Side-chain replacements in a minibinder against a DUF6438 protein

The target is a DUF6438 domain-containing protein from Euryarchaeota, or possibly one domain of it. Its site is a largely helical surface bordered by loops.

Target sequence: MCLLFPSGLANLSSEEAVRDIEITLERGMCFGTCPVYSVSLFGNGTITWMGEMYVEAAGNRTDSLDPALVIDLYDRLIEGGFLDLNDSYAYLNITDMPTATLTVRNGTNVKKVYHYHGDFTSPENLTYMENAVDLVANTSRWIGNSTFNEGTWGEPI

Starting binder, 88 residues: MSEEELSLEEMVRILRKYLGEIEEAKSEKEIRKVIYAMLWLMFEEVDELPEEFKKLLFKAMHPLATRGELIKNIRGMIEVLEEKLKEM

Predicted starting complex, target first:
């Protein structure tokens, strides 16, 4: 005696809990043509972009990626000590460098780190954390390879 | 034997593996995955590495770096580590 299952059994899937995670990178002005934008990665795999200046994609864009990539980034940031960083690195060793603000939220817990790139006392690994967000989100597609981005990121003049 | 000396030799081998993967990559996504892996491999060691190595790593991770620039900078990183190994 064979039991026949209706073809609609595809609706009987287990629901997986979506991690309530948000990772936001904001890059600010410098003296020059540094890209100015905000990008957010959400635990459900959503990407949001807001391009302000010196980027090919001005305004809002959205996309998606595998949620596991966002979770991996989150786990690596936490394991790398992001939660133990100072809230601000704003010492003026040199002037006219850009800022980067990296914000990581997990539920109601939020850690935000303001990073002035002219502060040479800041941890170098914070810059790598910031760059990892760009890599996962693939922000270069929105920043572009045009004359808008003739400067190098984080190098002294 | 120091643990640091063995780590430098392993780092060179891994960087040569990544270099080959970048040279064979068929998409920017494949290249970004290699850069992402390289970033986290180096993460704990970056403060202890030669200044010239750190400059090359920073250039290799630049979001606007071309494939050719990536390859050049990673080869430079390998050369810096190999020179450091000769001094030990």
């Amino acid at each position: 005696m064979c039991l026949l299952f209706p073809s609609g059994l595809a609706n009987l899937s287990s629901e997986e809990a979506v991690r309530d995670i948000e990772i936001t990178l904001e890059r600010g002005m410098c003296f020059g043509t540094c890209p100015v934008y905000s990008v957010s990665l959400f635990g459900n795999g959503t990407i949001t972009w807001m391009g302000e200046m010196y980027v090919e994609a001005a305004g809002n864009r959205t996309d998606s990626l595998d949620p596991a990539l966002v979770i991996d980034l989150y786990d690596r940031l936490i394991e790398g000590g992001f939660l133990d960083l100072n809230d601000s690195y704003a010492y003026l060793n040199i002037t006219d460098m850009p800022t980067a603000t990296l914000t990581v939220r997990n539920g109601t817990n939020v850690k935000k780190v303001y990073h002035y790139h002219g502060d040479f006392t800041s941890p170098e690994n914070l810059t790598y954390m910031e760059n990892a967000v760009d890599l996962v989100a693939n922000t270069s597609r929105w920043i572009g390879n045009s004359t808008f981005n003739e400067g190098t990121w984080g190098e002294p003049i | 034997m120091s643990e640091e000396e063995l780590s430098l030799e392993e780092m060179v081998r891994i960087l040569r593996k990544y270099l080959g993967e970048i040279e064979e990559a068929k998409s920017e996504k494949e290249i970004r995955k290699v850069i992402y892996a390289m970033l986290w491999l180096m993460f704990e060691e970056v403060d202890e590495l030669p200044e010239e190595f750190k400059k090359l790593l920073f250039k290799a991770m630049h979001p606007l770096a071309t494939r050719g620039e990536l390859i050049k900078n990673i080869r430079g990183m390998i050369e810096v580590l190999e020179e450091k190994l000769k001094e030990m």

All structures and all verdicts on binding here come from computed models of the interface, not from measurements. Every replacement is in the binder, and each mutant is made from and compared with the parent sequence, meaning the best design so far.

1. Is M to Q at position 88 worth pursuing for binding? Not for binding, which is predicted to stay about the same. This last residue of the binder makes no lasting target contact as either methionine or the more polar glutamine. The parent sequence keeps M88.

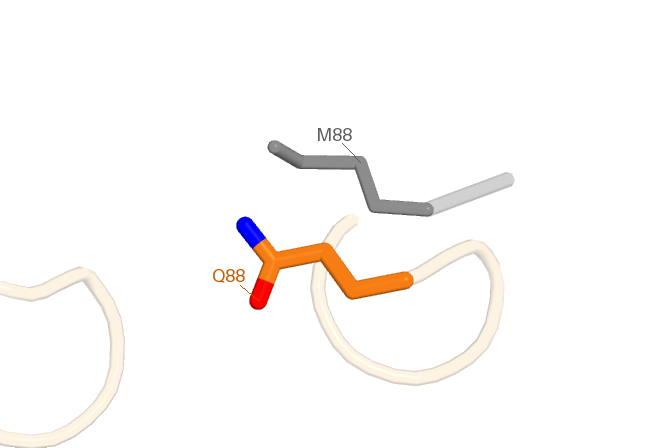
M to Q at position 88, with the old side chain gray and the new one orange; target residues, blue in close-ups, are too distant to appear. In every panel, a dashed line is a polar contact in that particular model; only those that persist from model to model count as bonds in the text.

2. For M to F at position 42, in which direction does binding move, if at all? Upward: predicted binding improves greatly. Neither side chain holds a target contact from this spot in helix 2, so contacts do not explain the gain. The rigid ring may help support the binder's own helix. F42 is carried forward.

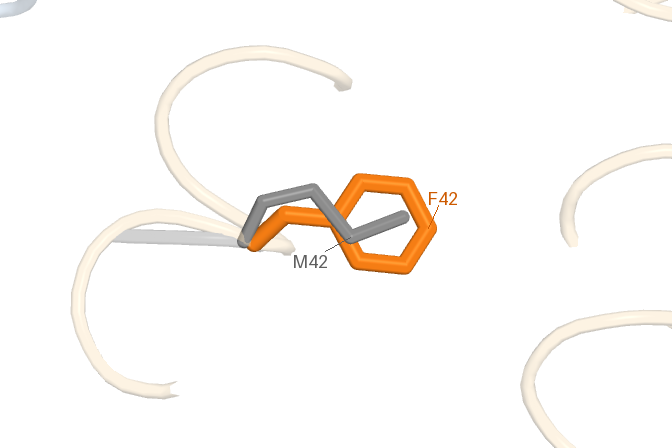
M to F at position 42, with no target residue near enough to draw.

3. Would a mutant with Y to E at position 36 and L to G at position 64 bind better or worse than the parent sequence? Far worse, by prediction. Y36 in helix 2 hydrogen-bonds to target D72 and rests against target R76 and V136, while loop residue L64 meets target S140, G144, N145 and W153. The mutant cannot be placed reliably. Glutamate may repel D72 and glycine offers no side chain for packing, but their effects cannot be separated. Neither is kept.

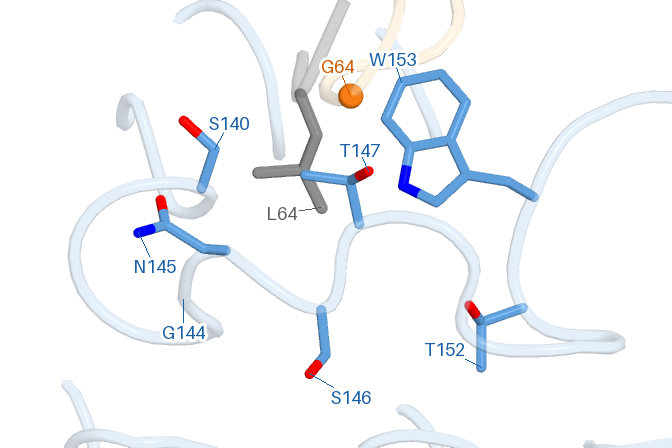
L to G at position 64, near target S140, G144, N145 and W153.

4. Does E to W at position 51 weaken or strengthen the association? It strengthens it greatly in the model. This helix 3 position has no steady target contact before or after, so the cause is uncertain. In the starting design E51 lies near target E124, which suggests that shedding a negative charge may help. W51 joins the parent sequence.

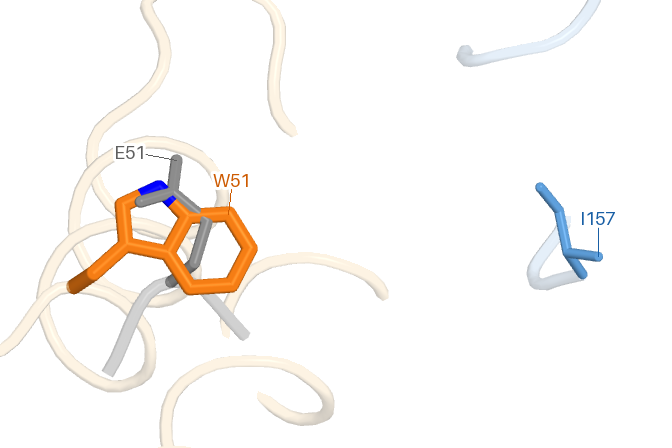
E to W at position 51, with target I157.

5. Is the combination of I to L at position 35 and F to W at position 43 worth pursuing? No, it is predicted to bind far worse. Both sit in helix 2. L35 meets target L135 as isoleucine does, and W43 retains the contacts with target R76, L77, Y128, M129 and A132 while adding a hydrogen bond to the R76 backbone. Binder M61, however, loses target Y128. The larger ring may fit awkwardly, though the contacts explain little and neither replacement is tested alone. Both are dropped.

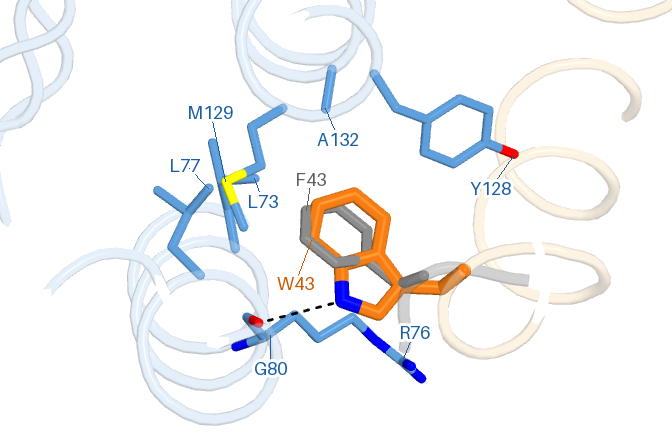
F to W at position 43, among target R76, L77, Y128, M129 and A132.

6. Which way, if any, does D to S at position 47 move binding? Downward: computed binding deteriorates sharply. From its loop, D47 hydrogen-bonds to the backbone of target E124 and N125, despite the like charge on E124. Serine only brushes these residues. Binder F58, M61 and H62 gain target loop contacts, while L64 loses target S140 and I143. The aspartate's hydrogen bonds seem to outweigh any repulsion, and D47 stays.

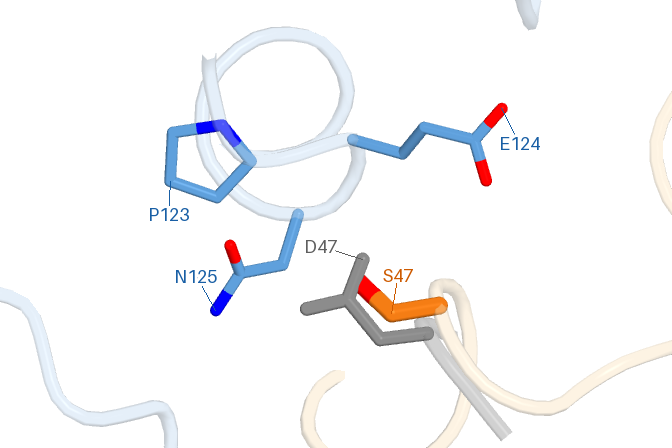
D to S at position 47, beside target P123, E124 and N125.

7. Would F to E at position 43 with L to K at position 64 bind better or worse than the parent sequence? Much worse, the prediction says. F43 lies among target R76, L77, Y128, M129 and A132, and L64 against target S140, I143 and W153. No trustworthy arrangement emerges for the mutant. Burying charges on these largely nonpolar patches is probably costly, though either replacement could dominate. The parent sequence stands.

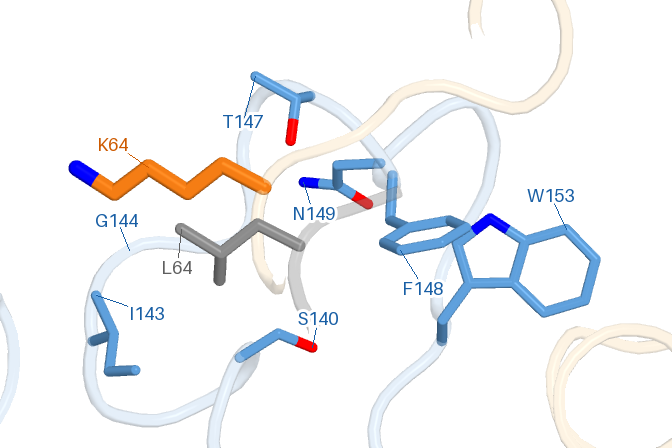
L to K at position 64, near target S140, I143 and W153.

8. Do F to R at position 58 and M to F at position 61 together weaken or strengthen the association? They weaken the modelled association greatly. In helix 3, R58 trades packing against target E124, T127 and Y128 for a salt bridge to E124, and F61 gives up target Y128 to graze N131. The binder shifts, its K54 loses a salt bridge to E124, and its V46 leaves target N125. The new ion pair may simply displace the old one. Neither replacement is retained.

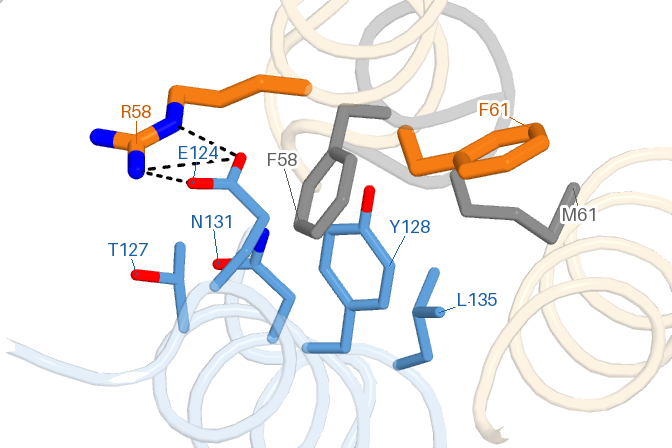
F to R at position 58 and M to F at position 61, with target E124, T127, Y128 and N131.

9. Is F to R at position 58 worth pursuing alone? No, predicted binding is worse. Arginine again pairs with target E124, here also touching target T127 and E155, and again binder K54 loses its salt bridge and V46 its contact with target N125. Arginine is thus enough to cause these losses, plausibly by competing for E124. F58 remains.

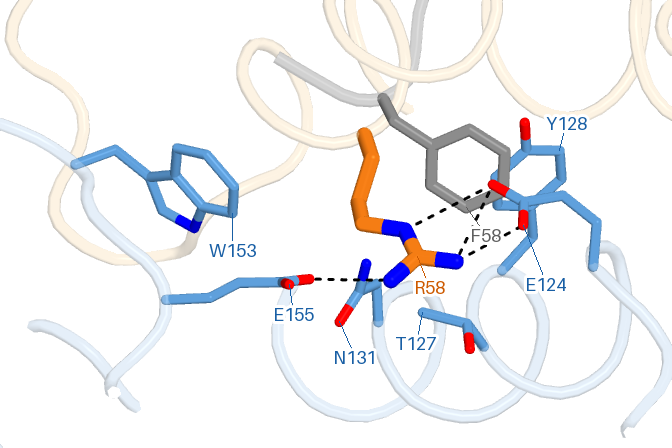
F to R at position 58, near target E124, T127, Y128 and E155.

10. For E to Y at position 45 with L to R at position 70, what is the direction of any change? Upward: binding is predicted to improve. Loop position 45 has no lasting target contact either way, and position 70 in helix 4 goes from none to a faint touch on target L135. Binder W40 gains target L77, and binder D47 no longer sits close to the charge of target E124. The benefit may be indirect and cannot be assigned to either replacement. Both are carried forward.

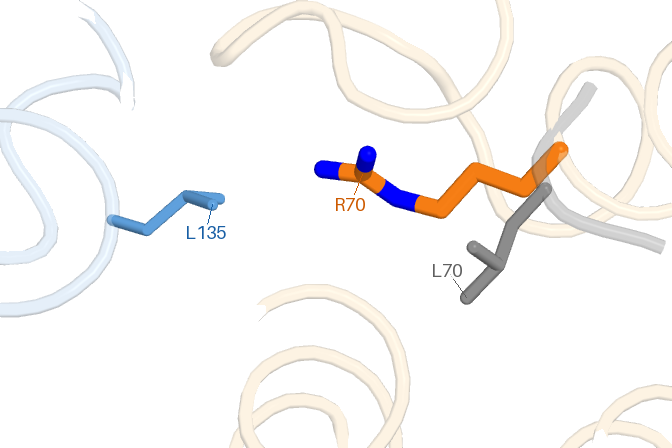
L to R at position 70, with target L135.

11. Would F to R at position 42 bind better or worse than the parent sequence? Worse, as modelled. F42 now skims target Y128, whereas arginine skims target G80. Along helix 2, L39, W40 and F43 lose target N131, L77 and G80 respectively, although W40 gains target L73 and F58 gains target W153. Since phenylalanine also outranks methionine, its ring may help seat the neighbouring side chains. F42 stays.

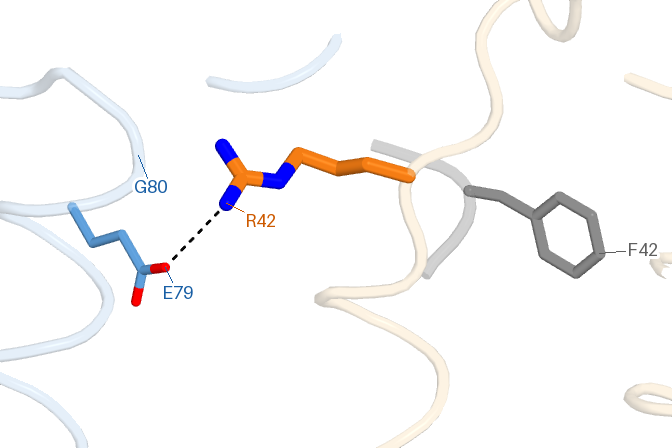
F to R at position 42, near target E79 and G80, with the old binder laid onto the new pose.

12. Does W to L at position 51 weaken or strengthen the association? It does neither appreciably, by prediction. Leucine reaches target P156 and I157, where tryptophan has no steady partner, yet gains no advantage. This fits the idea that being rid of glutamate matters more than which hydrophobic residue replaces it. The parent sequence keeps W51.

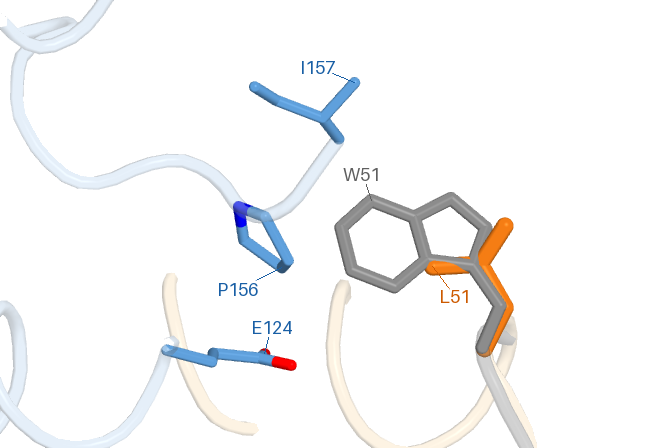
W to L at position 51, with target E124, P156 and I157.

13. Is Y to D at position 36 worth pursuing? No, expected binding is far worse. Tyrosine supplies a hydrogen bond to target D72 and a broad surface for target R76 and V136; with aspartate, the binder finds no dependable placement. A short, acidic side chain probably both forfeits the packing and repels D72. Y36 is retained.

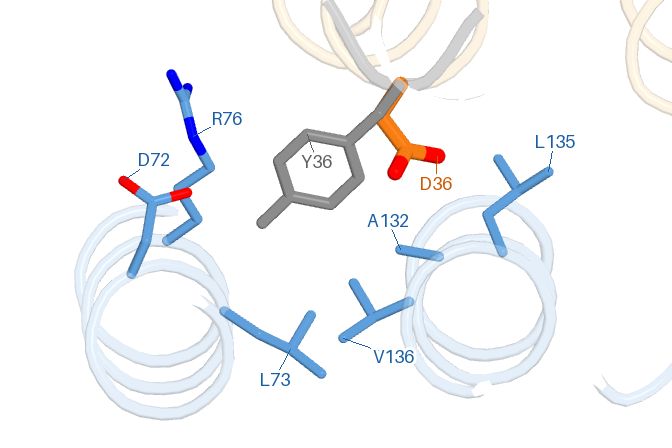
Y to D at position 36, with the mutant laid onto the earlier pose near target D72, R76 and V136.

14. In which direction, if any, does M to I at position 61 move binding? In neither: predicted binding is about the same. Methionine leans on target Y128, while the branched isoleucine only grazes target L135, and binder D47 again approaches the charge of target E124. This particular contact with Y128 appears dispensable. M61 stays.

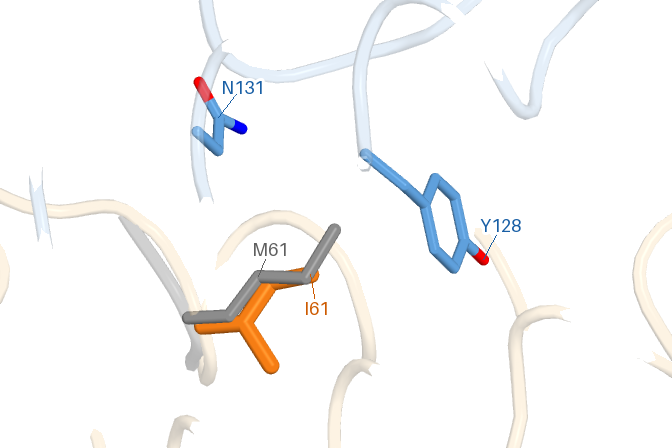
M to I at position 61, beside target Y128 and N131.

15. Would F to S at position 58 bind better or worse than the parent sequence? Neither; the two are predicted to bind about equally. F58 now covers target T127, E155 and P156, and serine retains only P156. The ring seems unnecessary, so arginine's earlier penalty more likely reflects what arginine introduces. The parent sequence is unchanged.

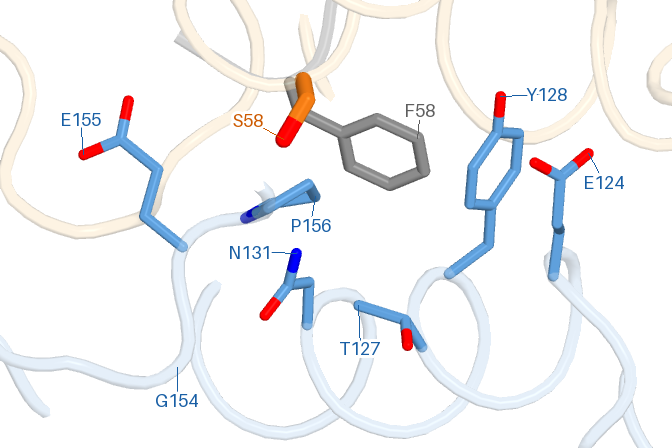
F to S at position 58, near target T127, E155 and P156.

16. Do Y to K at position 36 and H to N at position 62 weaken or strengthen the association? They weaken it severely in the prediction. Y36 engages target D72, R76 and V136, and loop residue H62 lies against target W153 and hydrogen-bonds to its backbone. The mutant's placement is too uncertain to read contacts from. Lysine could in principle pair with D72, but it lacks the ring and may repel R76. The share due to N62 is unknown, and neither is kept.

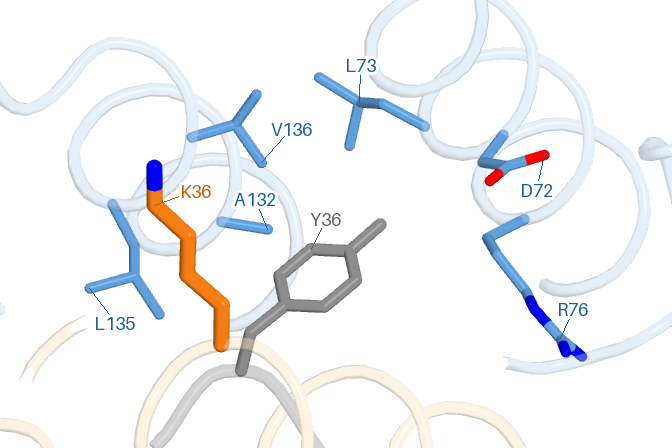
Y to K at position 36, among target D72, R76 and V136.

17. Is L to V at position 39 with F to S at position 43 worth pursuing? No, computed binding is worse. In helix 2, L39 fits against target Y128, N131 and A132, whereas valine scarcely reaches target Y128 and L135. F43 meets target G80, N125, Y128 and M129, of which serine keeps only Y128. Binder V46 also loses N125. Together the smaller side chains probably underfill the interface, and both are set aside.

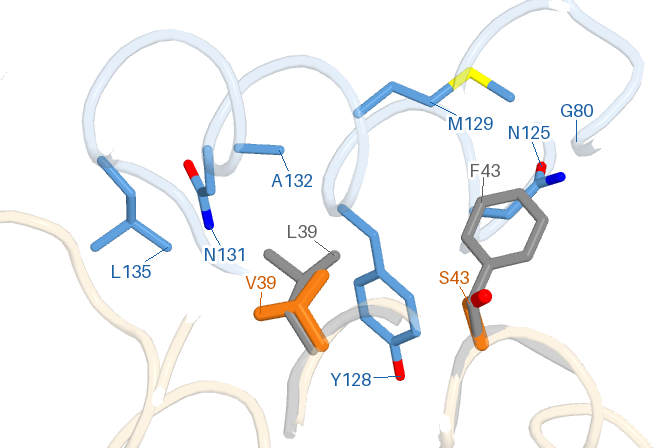
L to V at position 39 and F to S at position 43, with target G80, N125, Y128, M129, N131 and A132.

18. For W to A at position 40, which way does binding go, if it changes? Downward: predicted binding falls steeply. From helix 2, tryptophan spans target R76, L77 and A132, while alanine touches only R76. Binder Y36 exchanges R76 for target L69, L73 and A132, and binder F43 loses target G80 and N125. The large ring appears both to fill space and to keep its neighbours positioned. W40 stays.

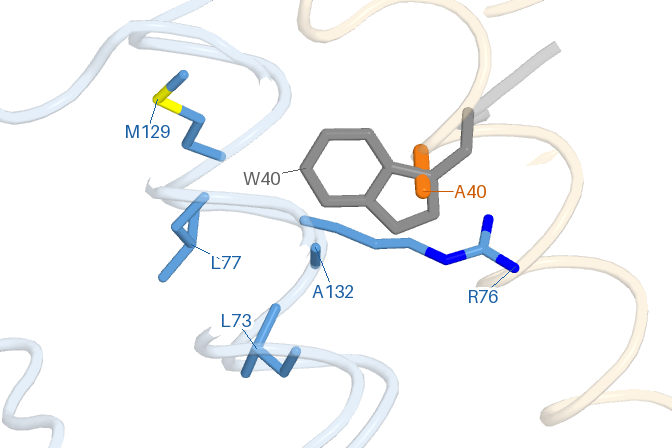
W to A at position 40, among target L73, R76, L77, M129 and A132.

The best design overall is mutant 10, which has a confidently modelled interface and is predicted to bind far better than the start. It carries M to F at position 42, E to Y at position 45, E to W at position 51 and L to R at position 70.

Final sequence: MSEEELSLEEMVRILRKYLGEIEEAKSEKEIRKVIYAMLWLFFEYVDELPWEFKKLLFKAMHPLATRGERIKNIRGMIEVLEEKLKEM

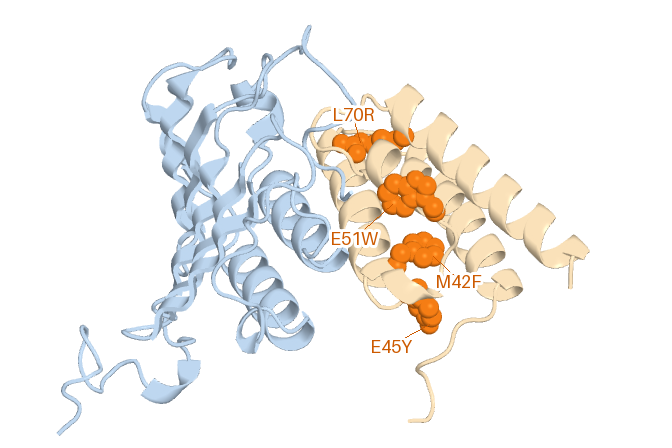
The final complex, with the target pale blue, the binder pale orange and side chains that differ from the start as orange spheres.

The predictions favor a binder whose helix 2 lays large aromatic and aliphatic side chains across the target's helices. The clearest cases are Y36, which combines packing with a hydrogen bond to target D72, and W40, which covers target R76, L77 and A132. Binder I35, L39 and F43 complete this face, though they are varied only in pairs, and R32 hydrogen-bonds to target N138.

Around that core, the favored binder keeps aspartate at 47 and the salt bridge from K54 to target E124, with H62, P63 and the nonpolar L64 against target W153. Positions with little direct contact also count: the models prefer phenylalanine at 42, a hydrophobic residue over glutamate at 51, and Y45 together with R70. Position 58 tolerates serine, 61 isoleucine and 88 glutamine.

The predictions disfavor a charged residue at 36, alanine at 40, serine at 47 and arginine at 42 or 58, as well as every tested pair that alters F43 or L64. They favor preserving the existing fit over adding a hydrogen bond or salt bridge that disturbs it.